Student: An arginine on one of the target's strands is flanked by a nanobody's phenylalanine and glutamate. What are these proteins?

The target is subtilisin-like protease SBT3.6 from Lamiales, possibly a single domain: MGYSETDINQLTGRPKSCKKSSNSVLDLNLPSITVPNLKGSVTITRTVTNVGDPNSKYEAVVVPPLGTVVKVNPKYLQFSPEVREMSFRVKITTLHKITTEYYFGSLSWSDGKHEVKIPISVRTEFPQVYGNN

The starting nanobody, numbered sequentially rather than by an antibody scheme: QVQLQESGGGLVQAGDSLRLSCTTSGSTFSRLIMGWFRQAPGEEREFGASIFNGGATEYADSVKGRFTISRDNAKNTVYLQMNSLKAEDTAVYYCAATLPDTQTPDGYADYWGQGTQVTVSS

Predicted complex (target, then binder):
């Protein structure tokens, strides 16, 4: 990871138009997933609210952070006028037992025309020391 | 605060069907992920089935095709229809609920019922 958040903020300045959430077809209660100390697996539950077409169906599209497996259930969210808020589970499992830097991925909900991306940041933590630290 | 109350357990013969019910107290049922776990004597509690507030379901391999979970949000009730019951399905069945927007270890639920006994004789 060669770039920092400070560098990105300086390039864009302080954004004067933060319209990401106001233009989204899904409203996110928690807009990102961060796991700073993954040791094996973790389960994250999240909730989204449909603020777009009342009758819509979204499919999960996952780009797992390097060295992880990310599973999402359900794979589809079917909204209706009666069901506008849905929860889903994200299970993140490390493939290695070594402490790493943050690696990045995403979970997107897509209906073919719109995409709502939830960034995923994972740092594995295995504080058991090898003698070489 | 969420309280869960199971009902519908009992003694049945192998091959029979049984329907469990779980009623919740509180105004948050429609947002909960509901599930059923079971615990046979001398064994750890194991996942059976879950249902999300939008109706999607999950099943353990041992019950797929025989058990069906469903929910009725108007009645704050989740059901487990158990068909083709086997002796190995004998267990205490627990209703469970998971709050939205949480990060938990695997196999945990936020609320548990008291359990209802299901006994399957051959």

Tutor: That is the target's Arg89, met by the binder's CDR2, while CDR3 runs along the target strand bearing Thr43 and Thr45. Every structure and binding outcome here is computed, and none is measured.

Student: Binder Phe52 rests against target Asn73, Pro74, Phe88 and Arg89. Would you expect p.Phe52Trp to destabilise the complex?

Tutor: Yes, that is the prediction. No reliable pose emerges; the larger ring may not fit.

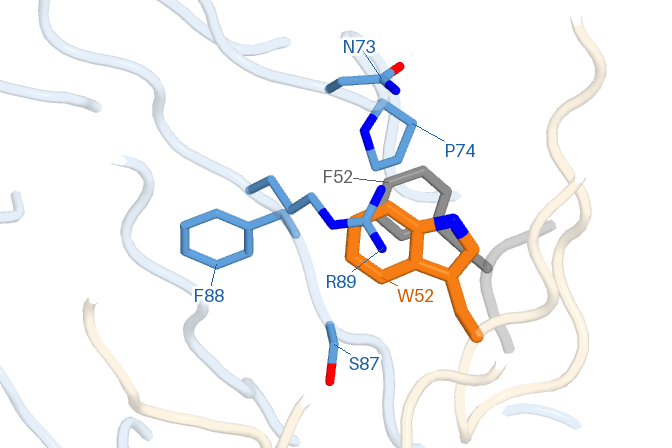
The edit p.Phe52Trp near Asn73, Pro74, Phe88 and Arg89, with the old side chain gray, the new orange and target residues blue. Only one of the repeated predictions is pictured each time, with dashes for its possible hydrogen bonds; the text counts only contacts that most of the models share.

Student: Binder Arg31 forms a salt bridge with target Glu85, Gln103 touches Val42 and Ile44, and Thr104 pairs backbones with Thr43. Do p.Arg31Phe, p.Gln103Tyr and p.Thr104Tyr together weaken or strengthen association?

Tutor: They weaken predicted association, leaving the pose uncertain. Aromatic bulk may crowd the interface, but no single edit can be blamed.

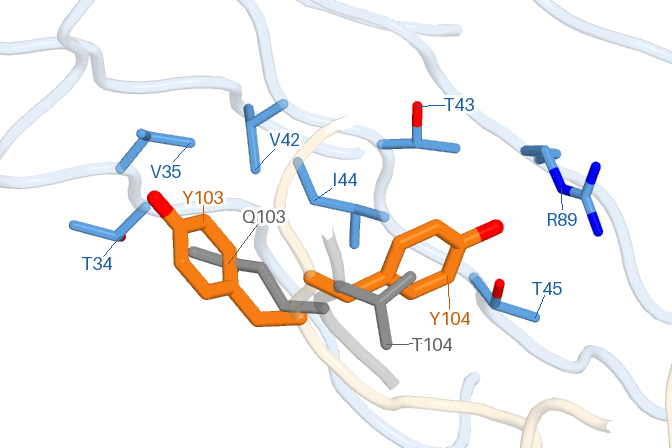
The edits p.Gln103Tyr and p.Thr104Tyr near target Val42, Thr43 and Ile44.

Student: CDR3's Asp101 hydrogen-bonds to target Asn29, Thr45 and Thr47 and touches Leu30 and Arg46. Where does p.Asp101Tyr land?

Tutor: On par in the predictions, so Asp stays. Tyrosine leans on Asn29 and Thr47 without those bonds; new contacts elsewhere, including binder Asp106 pairing with target Ser41, may compensate.

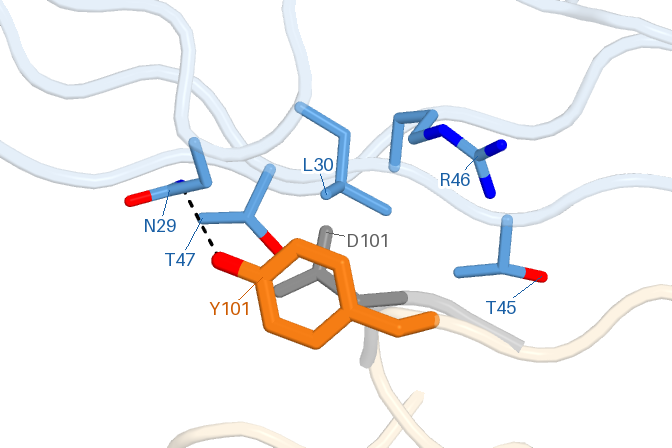
The edit p.Asp101Tyr near target Asn29, Thr45 and Thr47.

Student: Binder Thr102 pairs backbones with target Thr45, and Asp106 bonds to Ser41, Thr43 and Lys91. Would p.Thr102Val and p.Asp106Tyr, plus p.Phe52Ala beside target Arg89, make binding worse or better?

Tutor: Predicted binding is worse, with no dependable pose. Losing the ring or the charge could matter, but the effects are inseparable.

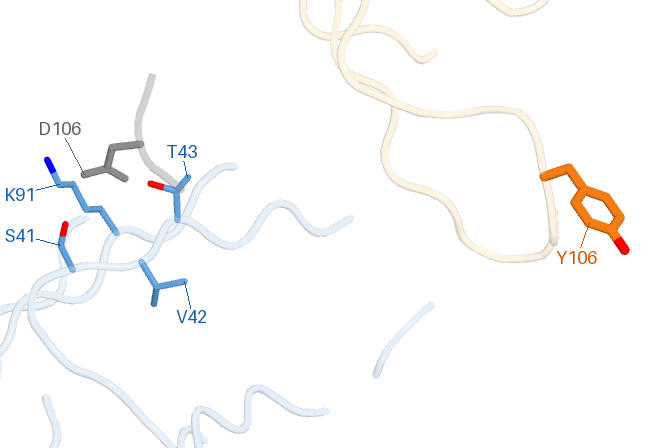
The edit p.Asp106Tyr, laid onto the earlier design's pose, near target Ser41, Thr43 and Lys91.

Student: Does p.Phe52Tyr, at the ring touching target Asn73 and Arg89, leave affinity intact?

Tutor: Predicted affinity actually increases, making this the working design. Tyrosine keeps the ring contacts and hydrogen-bonds to Asn73's backbone, so its hydroxyl probably adds an anchor without tryptophan's bulk.

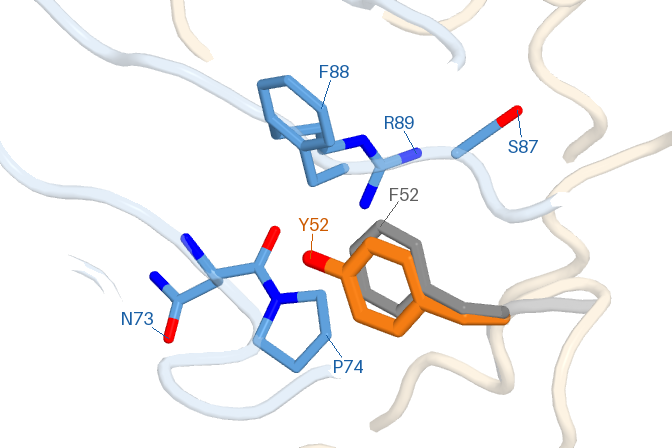
The edit p.Phe52Tyr near target Asn73, Pro74, Phe88 and Arg89.

Student: Would p.Gln103Val, where CDR3 touches target Val42 and Ile44, destabilise the complex?

Tutor: No, the modelled complex is stabilised, and Val103 is carried forward. It touches only Ile44, but a branched hydrophobic residue plausibly suits that neighbour and an extended backbone.

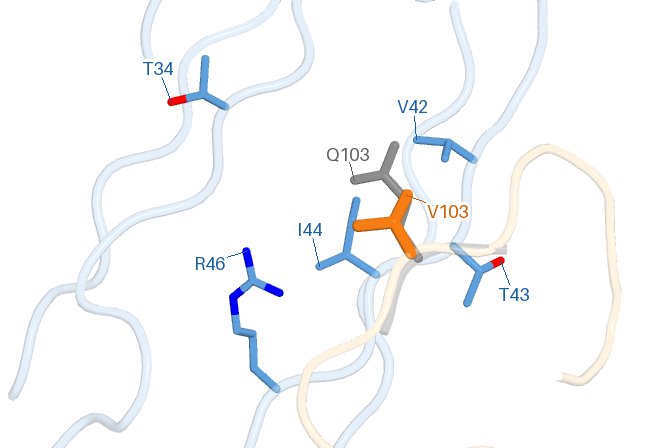
The edit p.Gln103Val near target Val42 and Ile44.

Student: CDR2's Asn53 hydrogen-bonds to the backbone of target Ser87. Does p.Asn53Lys weaken or strengthen association?

Tutor: It greatly weakens predicted association, and no trustworthy pose remains. In this design, lysine may be unable to make up for asparagine's bond.

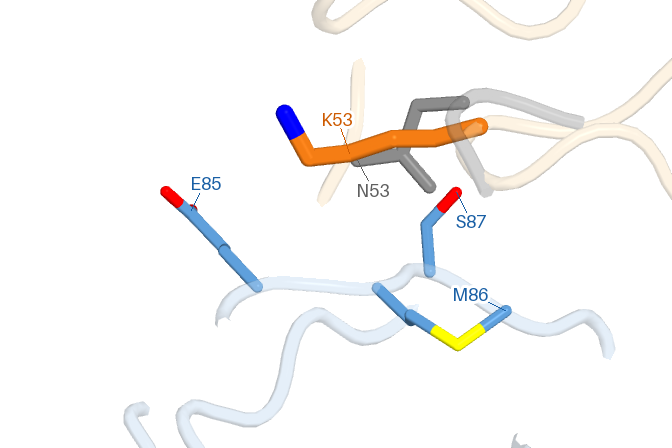
The edit p.Asn53Lys near target Glu85, Met86 and Ser87.

Student: Where does p.Thr102Asn, at the backbone pairing with target Thr45, land against the working design?

Tutor: Below it, by prediction. The pairing survives, so the contacts don't explain the drop.

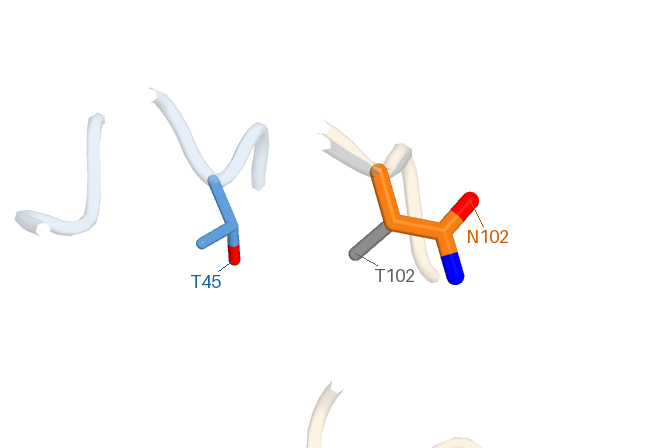
The edit p.Thr102Asn near target Thr45.

Student: CDR3's Tyr108 has no consistent target contact. Would p.Tyr108Phe make binding worse or better?

Tutor: Neither, as modelled, so Tyr stays. Phenylalanine also makes no lasting contact, suggesting the hydroxyl matters little.

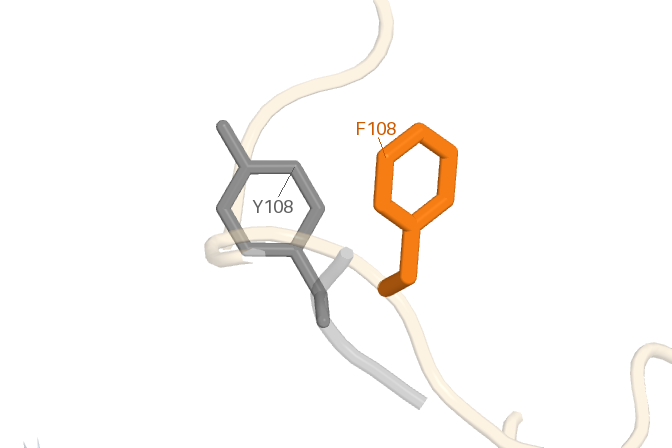
The edit p.Tyr108Phe, with no target residue close enough to draw.

Student: Does p.Asn53Ala, at the bond to target Ser87's backbone, leave affinity intact?

Tutor: No, predicted affinity drops sharply, without a reliable pose. Alanine has no side-chain hydrogen bond to offer, which may unsettle CDR2.

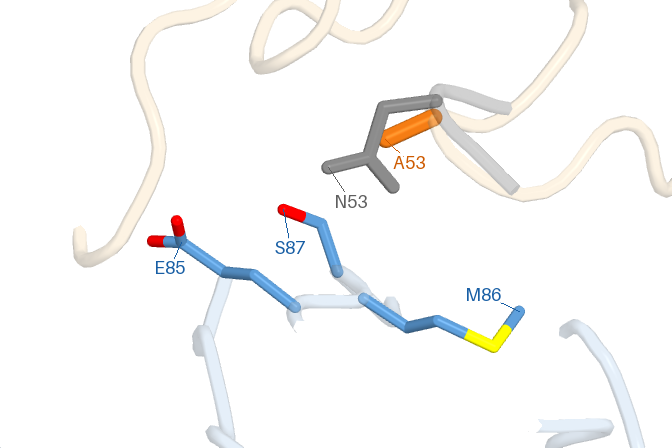
The edit p.Asn53Ala near target Glu85, Met86 and Ser87.

Student: Binder Arg31 pairs with target Glu85, Asp101 bonds to Asn29, Thr45 and Thr47, and Pro105 has no regular contact. Would p.Arg31Leu, p.Asp101Phe and p.Pro105Ala destabilise the complex?

Tutor: Yes, it is likely destabilised. Leu31 touches Glu85 and gains a backbone bond to Ser87; Phe101 keeps the Thr45 pairing but merely touches Asn29 and Thr47; Ala105 stays uninvolved. Lost polar interactions may contribute, though no edit is isolated.

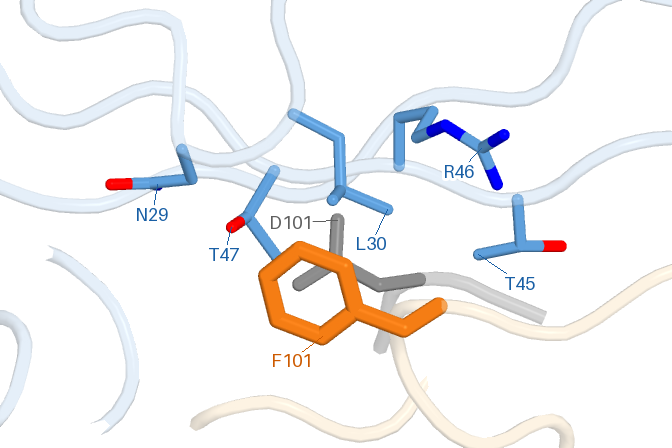
The edit p.Asp101Phe near target Asn29, Leu30, Thr45 and Thr47.

Student: CDR2's Ala56 sits against target Pro74. Does p.Ala56Glu weaken or strengthen association?

Tutor: Predicted association is much weaker. Glutamate still touches Pro74, perhaps placing an unpartnered charge against its nonpolar ring.

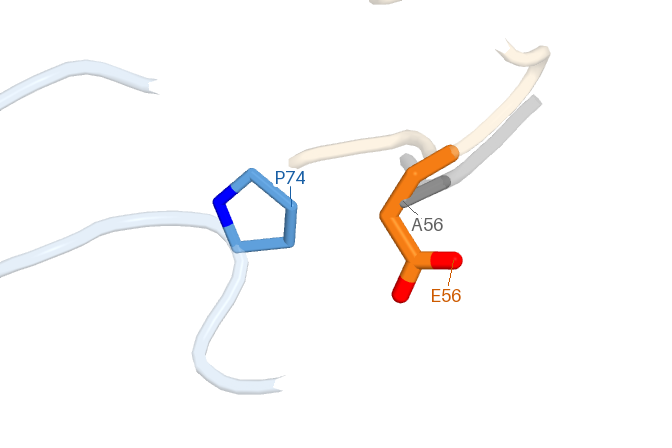
The edit p.Ala56Glu near target Pro74.

Student: Binder Asn53 bonds to target Ser87, Thr98 now touches Thr45 and bonds to Arg89, and Thr102 pairs with Thr45. Where do p.Asn53Lys, p.Thr98Asn and p.Thr102Asn together land?

Tutor: Above the working design in the predictions, so all are carried forward. Lys53 pairs backbones with Ser87 and forms a salt bridge with Glu85, while Arg31 loses its own. Asn98 keeps threonine's contacts. Binder Leu99, Asp101 and Asn102 gain backbone bonds to Thr45, though Val103 leaves Ile44. Since Lys53 and Asn102 each hurt alone, the edits probably depend on one another; Asn98 is never tested separately.

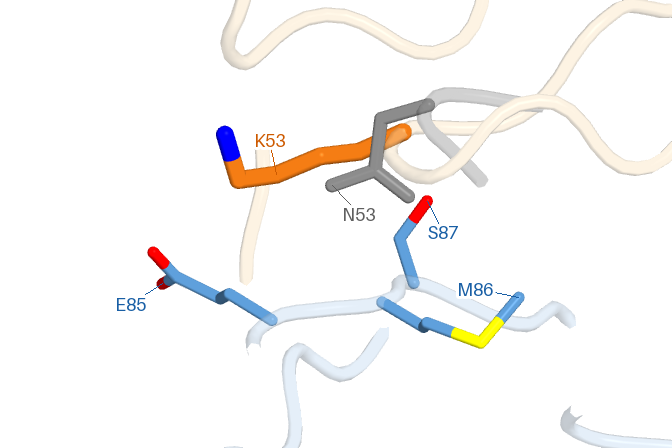
The edit p.Asn53Lys near target Glu85, Met86 and Ser87.

Student: With binder Lys53 engaging target Glu85 and Ser87, would p.Lys53Ser make binding worse or better?

Tutor: Worse, the predictions say. Serine bonds to Ser87, and binder Arg31 reclaims Glu85, but the backbone pairing goes. In this setting, lysine's reach and charge seem to help.

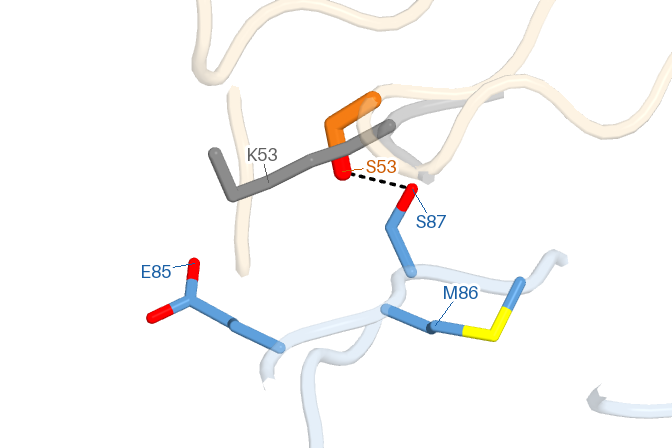
The edit p.Lys53Ser near target Glu85, Met86 and Ser87.

Student: CDR3's Leu99 bonds to target Thr45 through its backbone. Does p.Leu99Phe leave affinity intact?

Tutor: No, predicted affinity falls steeply and the pose becomes uncertain. The ring might distort the loop, though the contacts cannot show that.

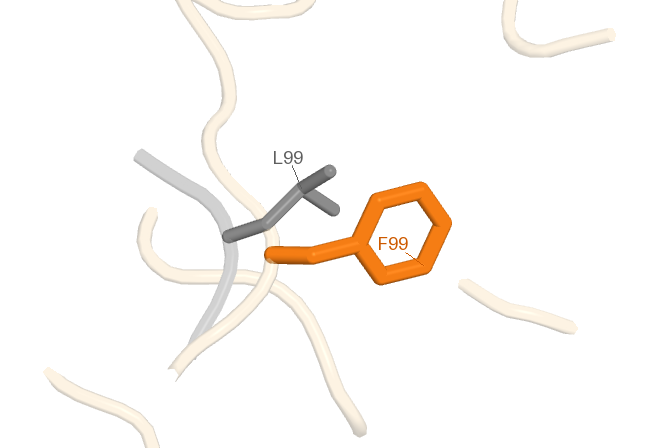
The edit p.Leu99Phe, with no target residue close enough to draw.

Student: Binder Asn98, Asp101 and Asn102 all meet target Thr45, with Asn98 also bonding to Arg89, and Asp101 to Asn29 and Thr47. Would p.Asn98Glu, p.Asp101Glu and p.Asn102Met destabilise the complex?

Tutor: Yes, severely in the predictions, with no credible pose. Longer side chains may disrupt the close fit, but their individual effects are unknown.

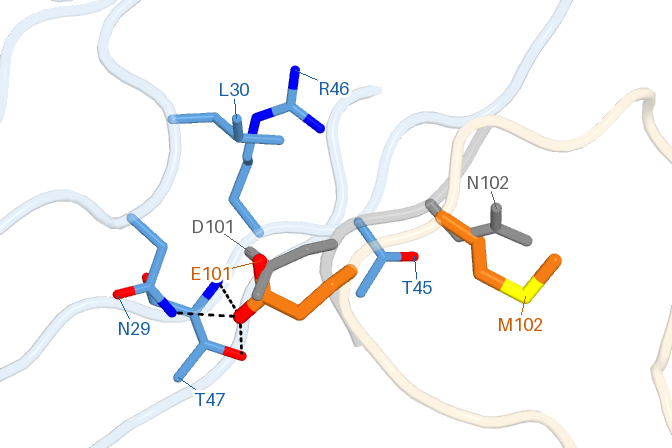
The edits p.Asp101Glu and p.Asn102Met near target Asn29, Thr45 and Thr47.

Student: Which design comes out best?

Tutor: The one carrying p.Phe52Tyr, p.Asn53Lys, p.Thr98Asn, p.Thr102Asn and p.Gln103Val. It is predicted to bind far better than the start, with a confidently modelled interface.

Its sequence is: QVQLQESGGGLVQAGDSLRLSCTTSGSTFSRLIMGWFRQAPGEEREFGASIYKGGATEYADSVKGRFTISRDNAKNTVYLQMNSLKAEDTAVYYCAANLPDNVTPDGYADYWGQGTQVTVSS

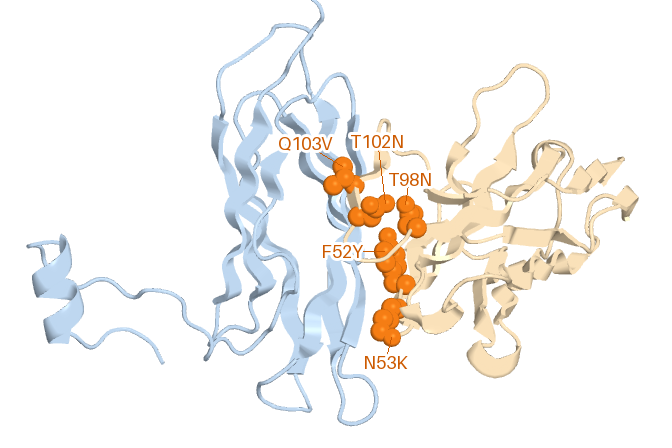
The whole final complex, with the target pale blue, the binder pale orange and side chains that differ from the start as orange spheres.

Student: So what does this target want from a binder?

Tutor: The predictions favor a CDR3 whose backbone pairs with the target strand at Ser41, Thr43 and Thr45, with Asp101 reaching Asn29 and Thr47, although tyrosine does about as well there in the starting design. Valine is preferred to glutamine at binder position 103.

Around target Arg89, they favor binder Tyr52, its hydroxyl bonding to Asn73's backbone, supported by Ile33, Ser50 and Glu58. Binder position 53 needs to engage target Ser87: asparagine serves, while lysine, which also reaches Glu85, is favored only in the design with Asn98 and Asn102.

They favor keeping binder Ala56 small and uncharged against target Pro74, and avoiding tryptophan at 52, alanine at 53, phenylalanine at 99 and several bulkier CDR3 residues at once.